The target was a VOC domain-containing protein.

Target sequence: MNVERVKYVIWANDMDRALNFYETVFDGEIAKRSEVISEVVVAGATIGIHGGGEGSVTWTGMTFQVADVVQGASEVKAAGGTLTREPQEEDGEPPHLAMCRDPEGNEFMLTRKRS

Starting antibody Fv, with VH and VL each numbered sequentially: VH: QVQLQQPGAELVMPGASVKLSCKASGYTSTKHYMHWVKQRPGEGLEWIGEISPSSGNTNDNQKFKGKATLTVDKSSSTAYMQLSSLTSEDSAVYYCARGANIGGIRVAAAYWGQGTSVTVSS VL: DIQMTQSPSSLSASLGGKVTITCKASQDIENFLAWYQHKPGKGPRLLIHYAGILAPGIPSRFSGSGSGRDYSFSISNLEPVDIATYYCLQEYYGLTFGAGTKLELK

All structures and changes in binding described here were predicted by computation, and none was measured.

## Variant 1: VH 33 and VL 32

The edits were VH tyrosine 33 to aspartate and VL phenylalanine 32 to methionine. The tyrosine had rested on target Glu35 and hydrogen-bonded to it through its backbone, while the phenylalanine had covered target Val36 and Ile37. Given these edits, the binder was predicted to bind far worse than the starting design. No reliable pose emerged, but aspartate may have repelled target Glu35.

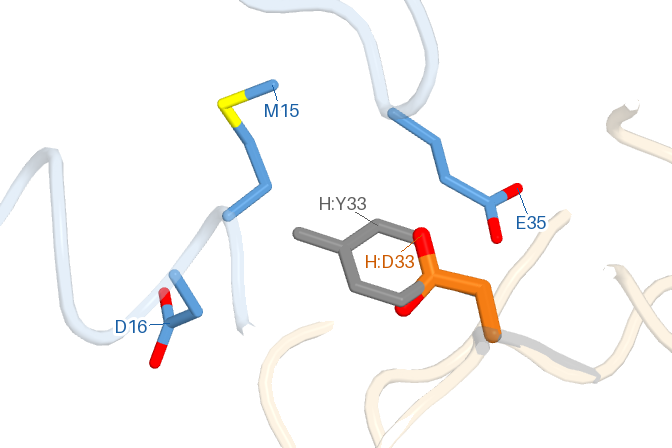
VH tyrosine 33 (gray) to aspartate (orange), overlaid on the earlier pose beside target Met15, Asp16 and Glu35 (blue). Throughout, dashed lines are the polar contacts of just the one model drawn; the discussion ignores those that don't recur across predictions.

## Variant 2: VH 31 and VL 91

This variant changed VH lysine 31 to tyrosine and VL glutamate 91 to histidine. The lysine had touched target Asn13 and Asp14; the glutamate had touched target Val36, its backbone bonding to Ser34. The modelled grip became far looser. Both replacements kept the packing, but the Ser34 bond disappeared, as did the VL Tyr92 backbone bond to target Lys32 and the VH Arg106 contact with target Val36. Histidine may have unsettled CDR-L3, although neither edit was tested alone.

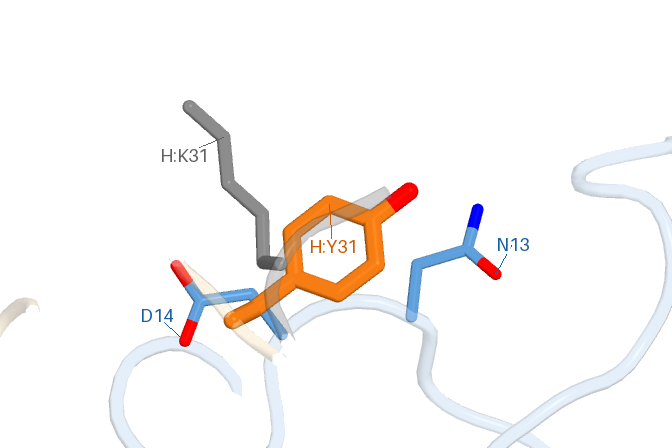
VH lysine 31 to tyrosine, with target Asn13 and Asp14.

## Variant 3: VH 105 and VL 93

VH isoleucine 105 to arginine was paired with VL tyrosine 93 to aspartate. The isoleucine had lacked a consistent contact, and the tyrosine had lain against target Lys32. The predicted change in binding was an increase, and this became the working design.

VH Arg105 reached target Trp11 and hydrogen-bonded to His50, while VL Asp93 stayed against target Lys32. VH Arg106 gained a salt bridge to target Glu35 and a backbone bond to Gly51, and VL Glu30 paired with target Arg5, although VL Tyr92 left target Ile37. The richer polar network probably explained the pair's benefit.

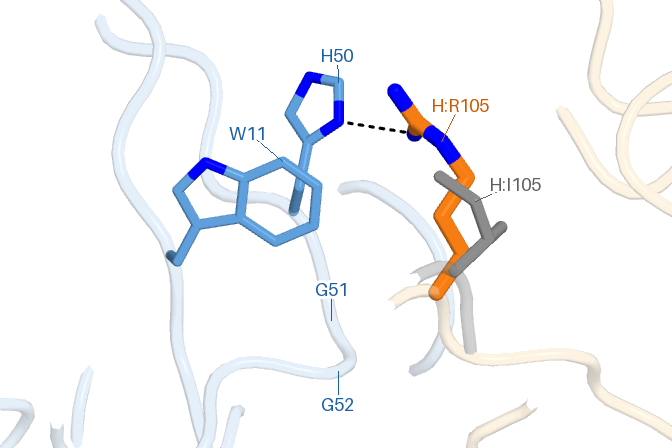
VH isoleucine 105 to arginine, with target Trp11, His50, Gly51 and Gly52.

## Variant 4: VH 33 and VH 107

The edits were VH tyrosine 33 to glycine and VH valine 107 to leucine. Besides its target Glu35 contacts, the tyrosine now touched and hydrogen-bonded to target Asp16; the valine only grazed target Val36. Computed affinity fell sharply. VH Gly33 kept just the backbone bond, VH Leu107 added little, and VH Arg106 lost its salt bridge. Removing the ring may have loosened the arrangement around target Glu35.

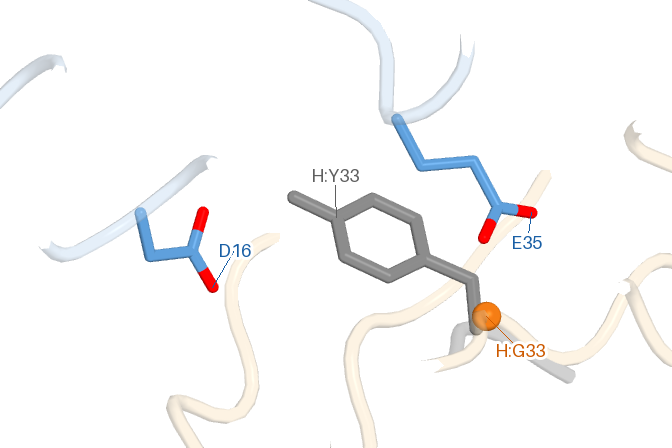
VH tyrosine 33 to glycine, with target Asp16 and Glu35.

## Variant 5: VH 108 and VL 92

VH alanine 108 to arginine accompanied VL tyrosine 92 to leucine. The alanine had brushed target Glu35 and Val36, and the tyrosine had held target Lys32 by packing and a backbone bond. The prediction flagged a large affinity loss. Without a dependable pose the cause remained uncertain, though arginine may have been too bulky for the alanine's space.

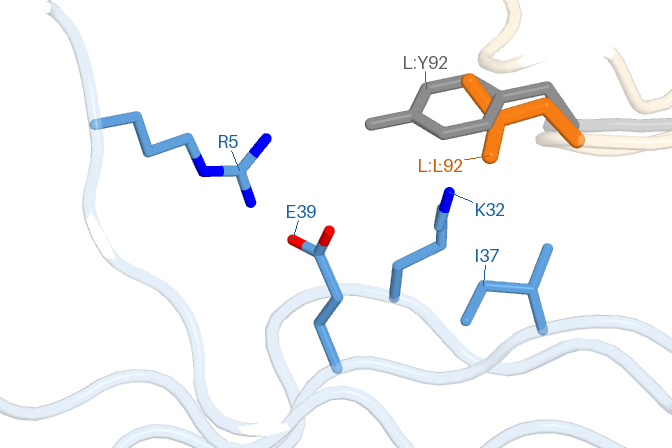
VL tyrosine 92 to leucine, overlaid on the earlier pose near target Arg5, Lys32, Ile37 and Glu39.

## Variant 6: VH 31 and VL 92

This variant changed VH lysine 31 to arginine and VL tyrosine 92 to valine. The lysine had contacted target Asn13 and Asp14, and the tyrosine target Lys32. With these edits, the binder was expected to bind worse than the working design.

VH Arg31 formed a salt bridge with target Asp14 but approached the like-charged Arg17. VL Val92 touched target Lys32 and Ile37 without the backbone bond, and the polar links to target His50 and Arg5 were lost. These costs apparently outweighed the new contacts.

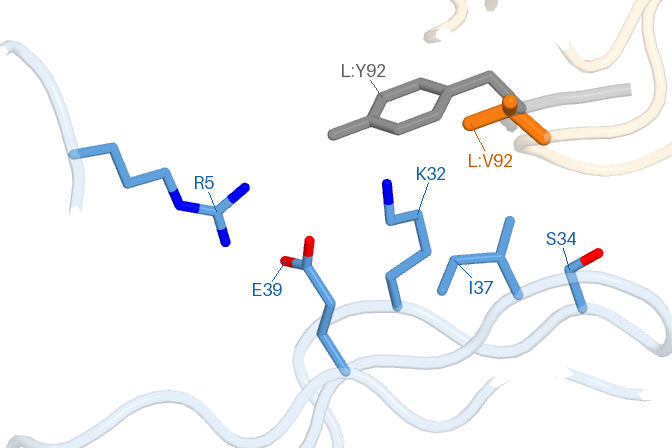
VL tyrosine 92 to valine, with target Arg5, Lys32, Ser34, Ile37 and Glu39.

## Variant 7: VH 57

The sole edit, VH asparagine 57 to tyrosine, replaced a CDR-H2 residue that had scarcely reached target Asp16 and Arg33. Once it was made, the modelled grip tightened, and the edit joined the working design. The tyrosine lay against target Arg33, and VH Ser55 settled against target Asp16. The larger ring probably spanned a gap and offered the arginine a flat packing surface.

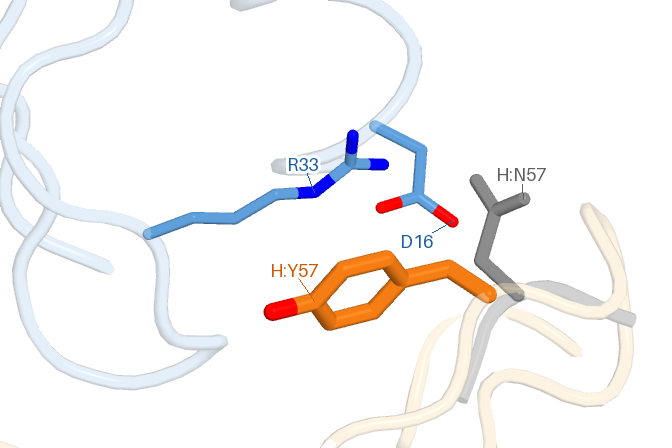
VH asparagine 57 to tyrosine, with target Asp16 and Arg33.

## Variant 8: VH 33 and VL 32

VH tyrosine 33 to tryptophan was combined with VL phenylalanine 32 to methionine. The tyrosine had engaged target Asp16 and Glu35, and the phenylalanine target Val36 and Ile37. The computed change in binding was a large decrease. VH Trp33 instead met target Ile30 and Ala31, and VL Met32 met target Glu35. The binder appeared to have shifted, perhaps because tryptophan did not fit the original site.

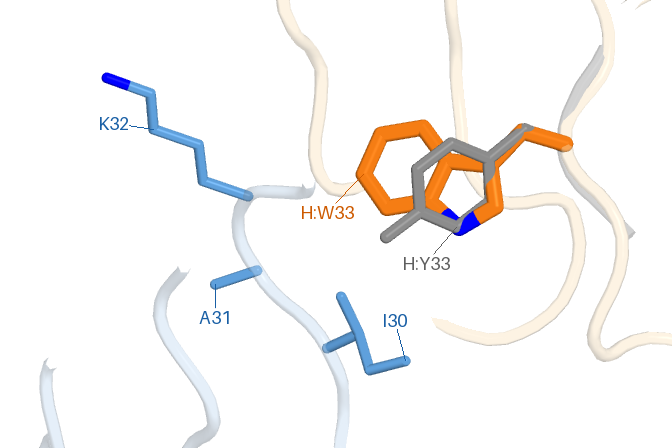
VH tyrosine 33 to tryptophan, with the old binder overlaid on the new pose near target Ile30, Ala31 and Lys32.

## Variant 9: VH 33 and VH 54

The edits were VH tyrosine 33 to asparagine and VH serine 54 to asparagine. Both old residues had hydrogen-bonded to target Asp16, and the tyrosine had also held target Glu35. Predicted affinity dropped steeply. No trustworthy pose was available to explain this, although replacing both hydroxyl groups may have weakened the hold on target Asp16.

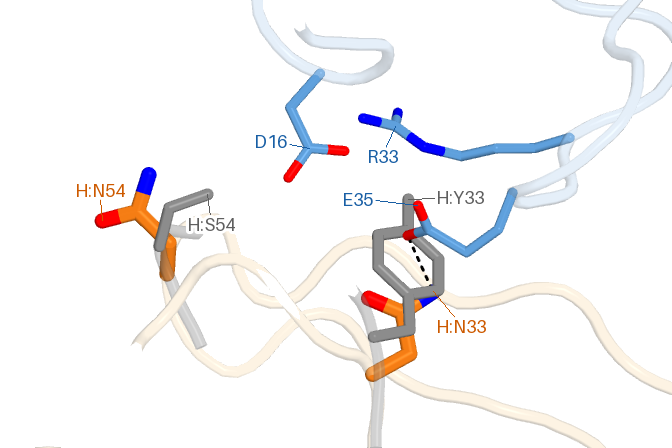
VH tyrosine 33 to asparagine and VH serine 54 to asparagine, with target Asp16, Arg33 and Glu35.

## Variant 10: VL 92 and VL 93

VL tyrosine 92 to phenylalanine and VL aspartate 93 to valine altered neighbouring CDR-L3 residues that had both touched target Lys32. The pair was flagged for a large predicted loss of affinity. The binder could not be placed reliably, so contacts offered no explanation.

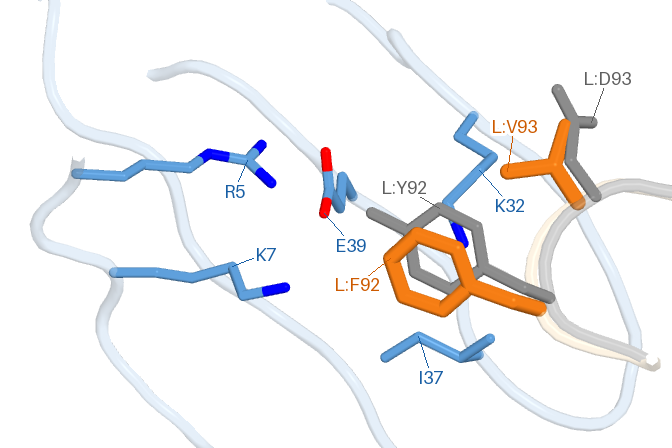
VL tyrosine 92 to phenylalanine and VL aspartate 93 to valine, overlaid on the earlier pose near target Lys32, Ile37 and Glu39.

## Variant 11: VH 33 and VH 105

This variant changed VH tyrosine 33 to phenylalanine and VH arginine 105 to leucine. The tyrosine had contacted target Asp16 and Glu35, and the arginine target Trp11 and His50. So edited, the binder was predicted to bind far worse. Phenylalanine preserved the packing and backbone bond but not the hydrogen bond to target Asp16, while leucine merely skimmed target His50. Losing polar bonds at both sites was the likely cause, with each edit's share unresolved.

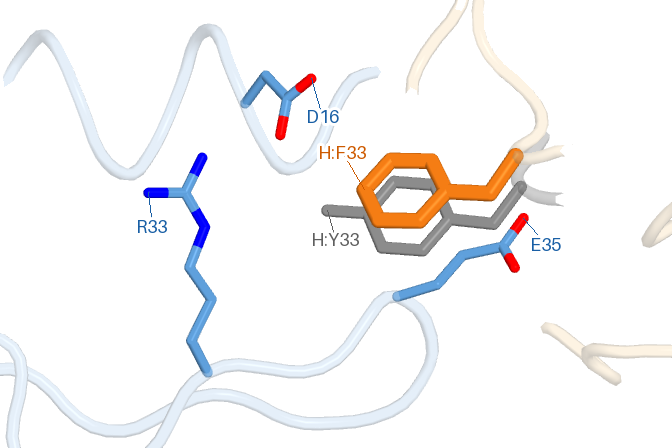
VH tyrosine 33 to phenylalanine, with target Asp16, Arg33 and Glu35.

## Variant 12: VH 32 and VL 32

VH histidine 32 to tryptophan came with VL phenylalanine 32 to isoleucine. The histidine had grazed target Glu35, and the phenylalanine had covered target Val36 and Ile37. The modelled grip became tighter, and both edits entered the working design.

VH Trp32 remained peripheral and VL Ile32 kept the same partners. VL Tyr92 regained target Ile37, while VH Ser55 lost its packing against target Asp16. A better hydrophobic fit was plausible, but these small shifts did not clearly explain the gain.

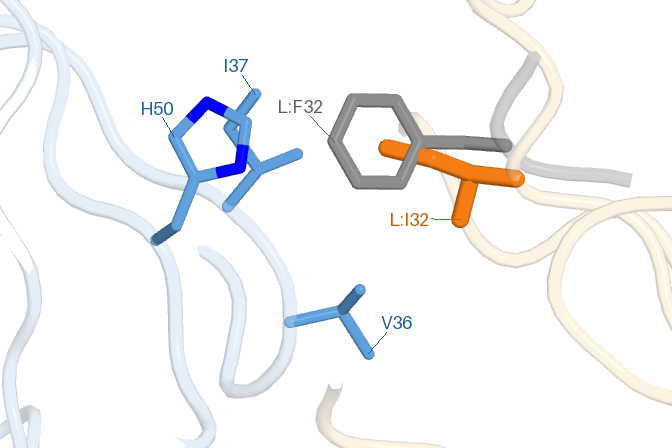
VL phenylalanine 32 to isoleucine, with target Val36, Ile37 and His50.

## Variant 13: VH 106 and VL 93

The edits were VH arginine 106 to lysine and VL aspartate 93 to proline. The arginine had formed a salt bridge with target Glu35, touched Val36 and bonded to the backbones of Asn13 and Gly51; the aspartate had touched target Lys32. The predicted change in binding was a decrease.

Lysine kept some packing but none of those polar links, probably because it lacked arginine's branched array of hydrogen-bond donors. Proline left target Lys32 and may have distorted CDR-L3, where the VL Tyr92 backbone bond gave way to a side-chain bond.

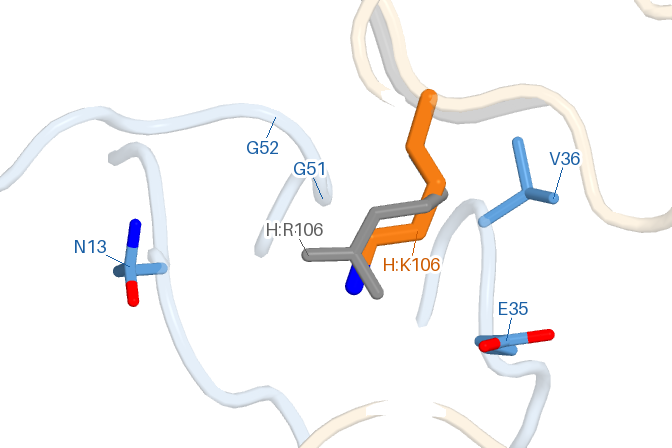
VH arginine 106 to lysine, with target Asn13, Glu35, Val36, Gly51 and Gly52.

## Variant 14: VH 55 and VH 106

VH serine 55 to glycine was paired with VH arginine 106 to lysine. The serine had hydrogen-bonded to target Asp16, and the arginine had linked target Asn13, Glu35 and Gly51. Computed affinity moved far downward. Lysine again made none of the polar links, and both VH 55 and VH Ser52 lost their bonds to target Asp16. Weakening both acidic sites together may have explained the severity.

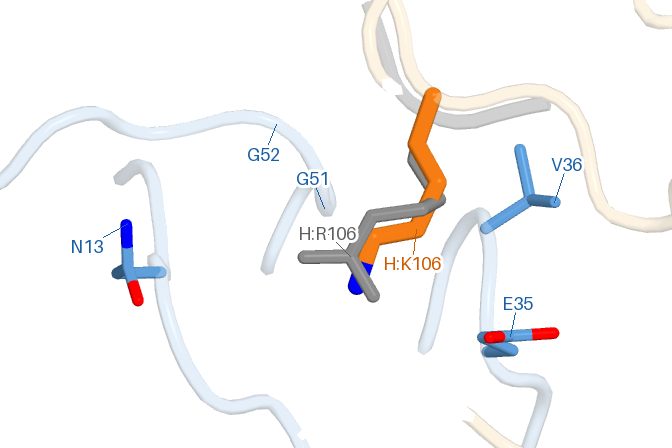
VH arginine 106 to lysine, beside target Asn13, Glu35, Val36, Gly51 and Gly52.

## Variant 15: VL 92 and VL 93

This variant changed VL tyrosine 92 to phenylalanine and VL aspartate 93 to serine. Both old residues had touched target Lys32, and the tyrosine also Ile37. The prediction indicated about the same affinity, and the working design stayed unchanged. Phenylalanine preserved the packing and backbone bond, serine hardly reached target Lys32, and the VH Gly104 backbone bonded to target Trp11. The tyrosine hydroxyl thus seemed dispensable, casting suspicion on valine in variant 10, although the backgrounds differed.

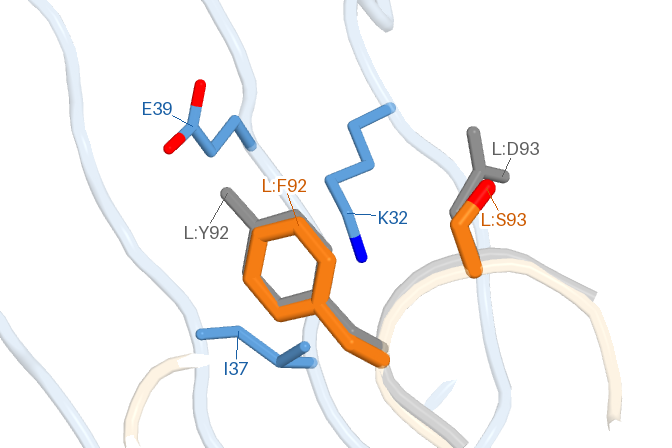
VL tyrosine 92 to phenylalanine and VL aspartate 93 to serine, with target Lys32, Ile37 and Glu39.

## The resulting design

The best design, variant 12, carried VH Trp32, Tyr57 and Arg105 with VL Ile32 and Asp93. It had a confidently modelled interface and was predicted to bind far better than the start.

Final sequence: VH: QVQLQQPGAELVMPGASVKLSCKASGYTSTKWYMHWVKQRPGEGLEWIGEISPSSGYTNDNQKFKGKATLTVDKSSSTAYMQLSSLTSEDSAVYYCARGANIGGRRVAAAYWGQGTSVTVSS VL: DIQMTQSPSSLSASLGGKVTITCKASQDIENILAWYQHKPGKGPRLLIHYAGILAPGIPSRFSGSGSGRDYSFSISNLEPVDIATYYCLQEYDGLTFGAGTKLELK

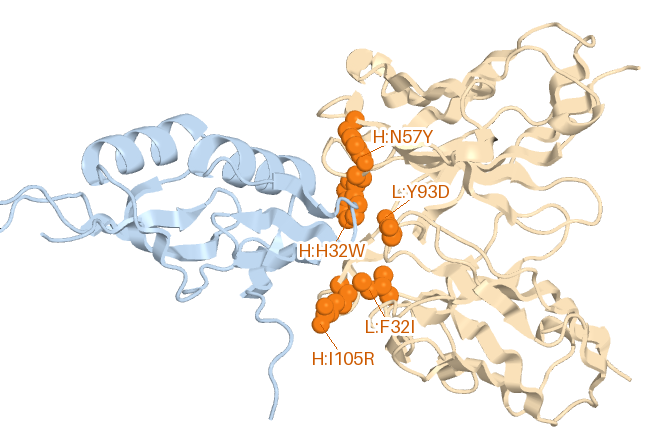
The final complex, with the target pale blue, the binder pale orange and side chains differing from the start as orange spheres.

The predictions favored hydrogen-bond donors around the target's acidic residues: VH Tyr33, Ser52 and Ser55 at target Asp16, and VH His35 and Arg106 at target Glu35. They also favored a long donor, arginine, at VH 105 to reach target His50, and a ring at VH 57 against target Arg33, the only gain traced to a single edit. In VL, they favored a hydrophobic residue such as isoleucine at 32 over target Val36 and Ile37, an aromatic at 92 against target Lys32 and Ile37, and a small polar residue at 93.

Predicted binding fell whenever VH Tyr33, Lys31 or Arg106 was replaced, even conservatively. It also fell in variants carrying VH Leu105 or Arg108, or VL Met32, His91, Leu92, Val92, Val93 or Pro93. Each came with a second edit, so these were changes to avoid provisionally, without proof of individual harm.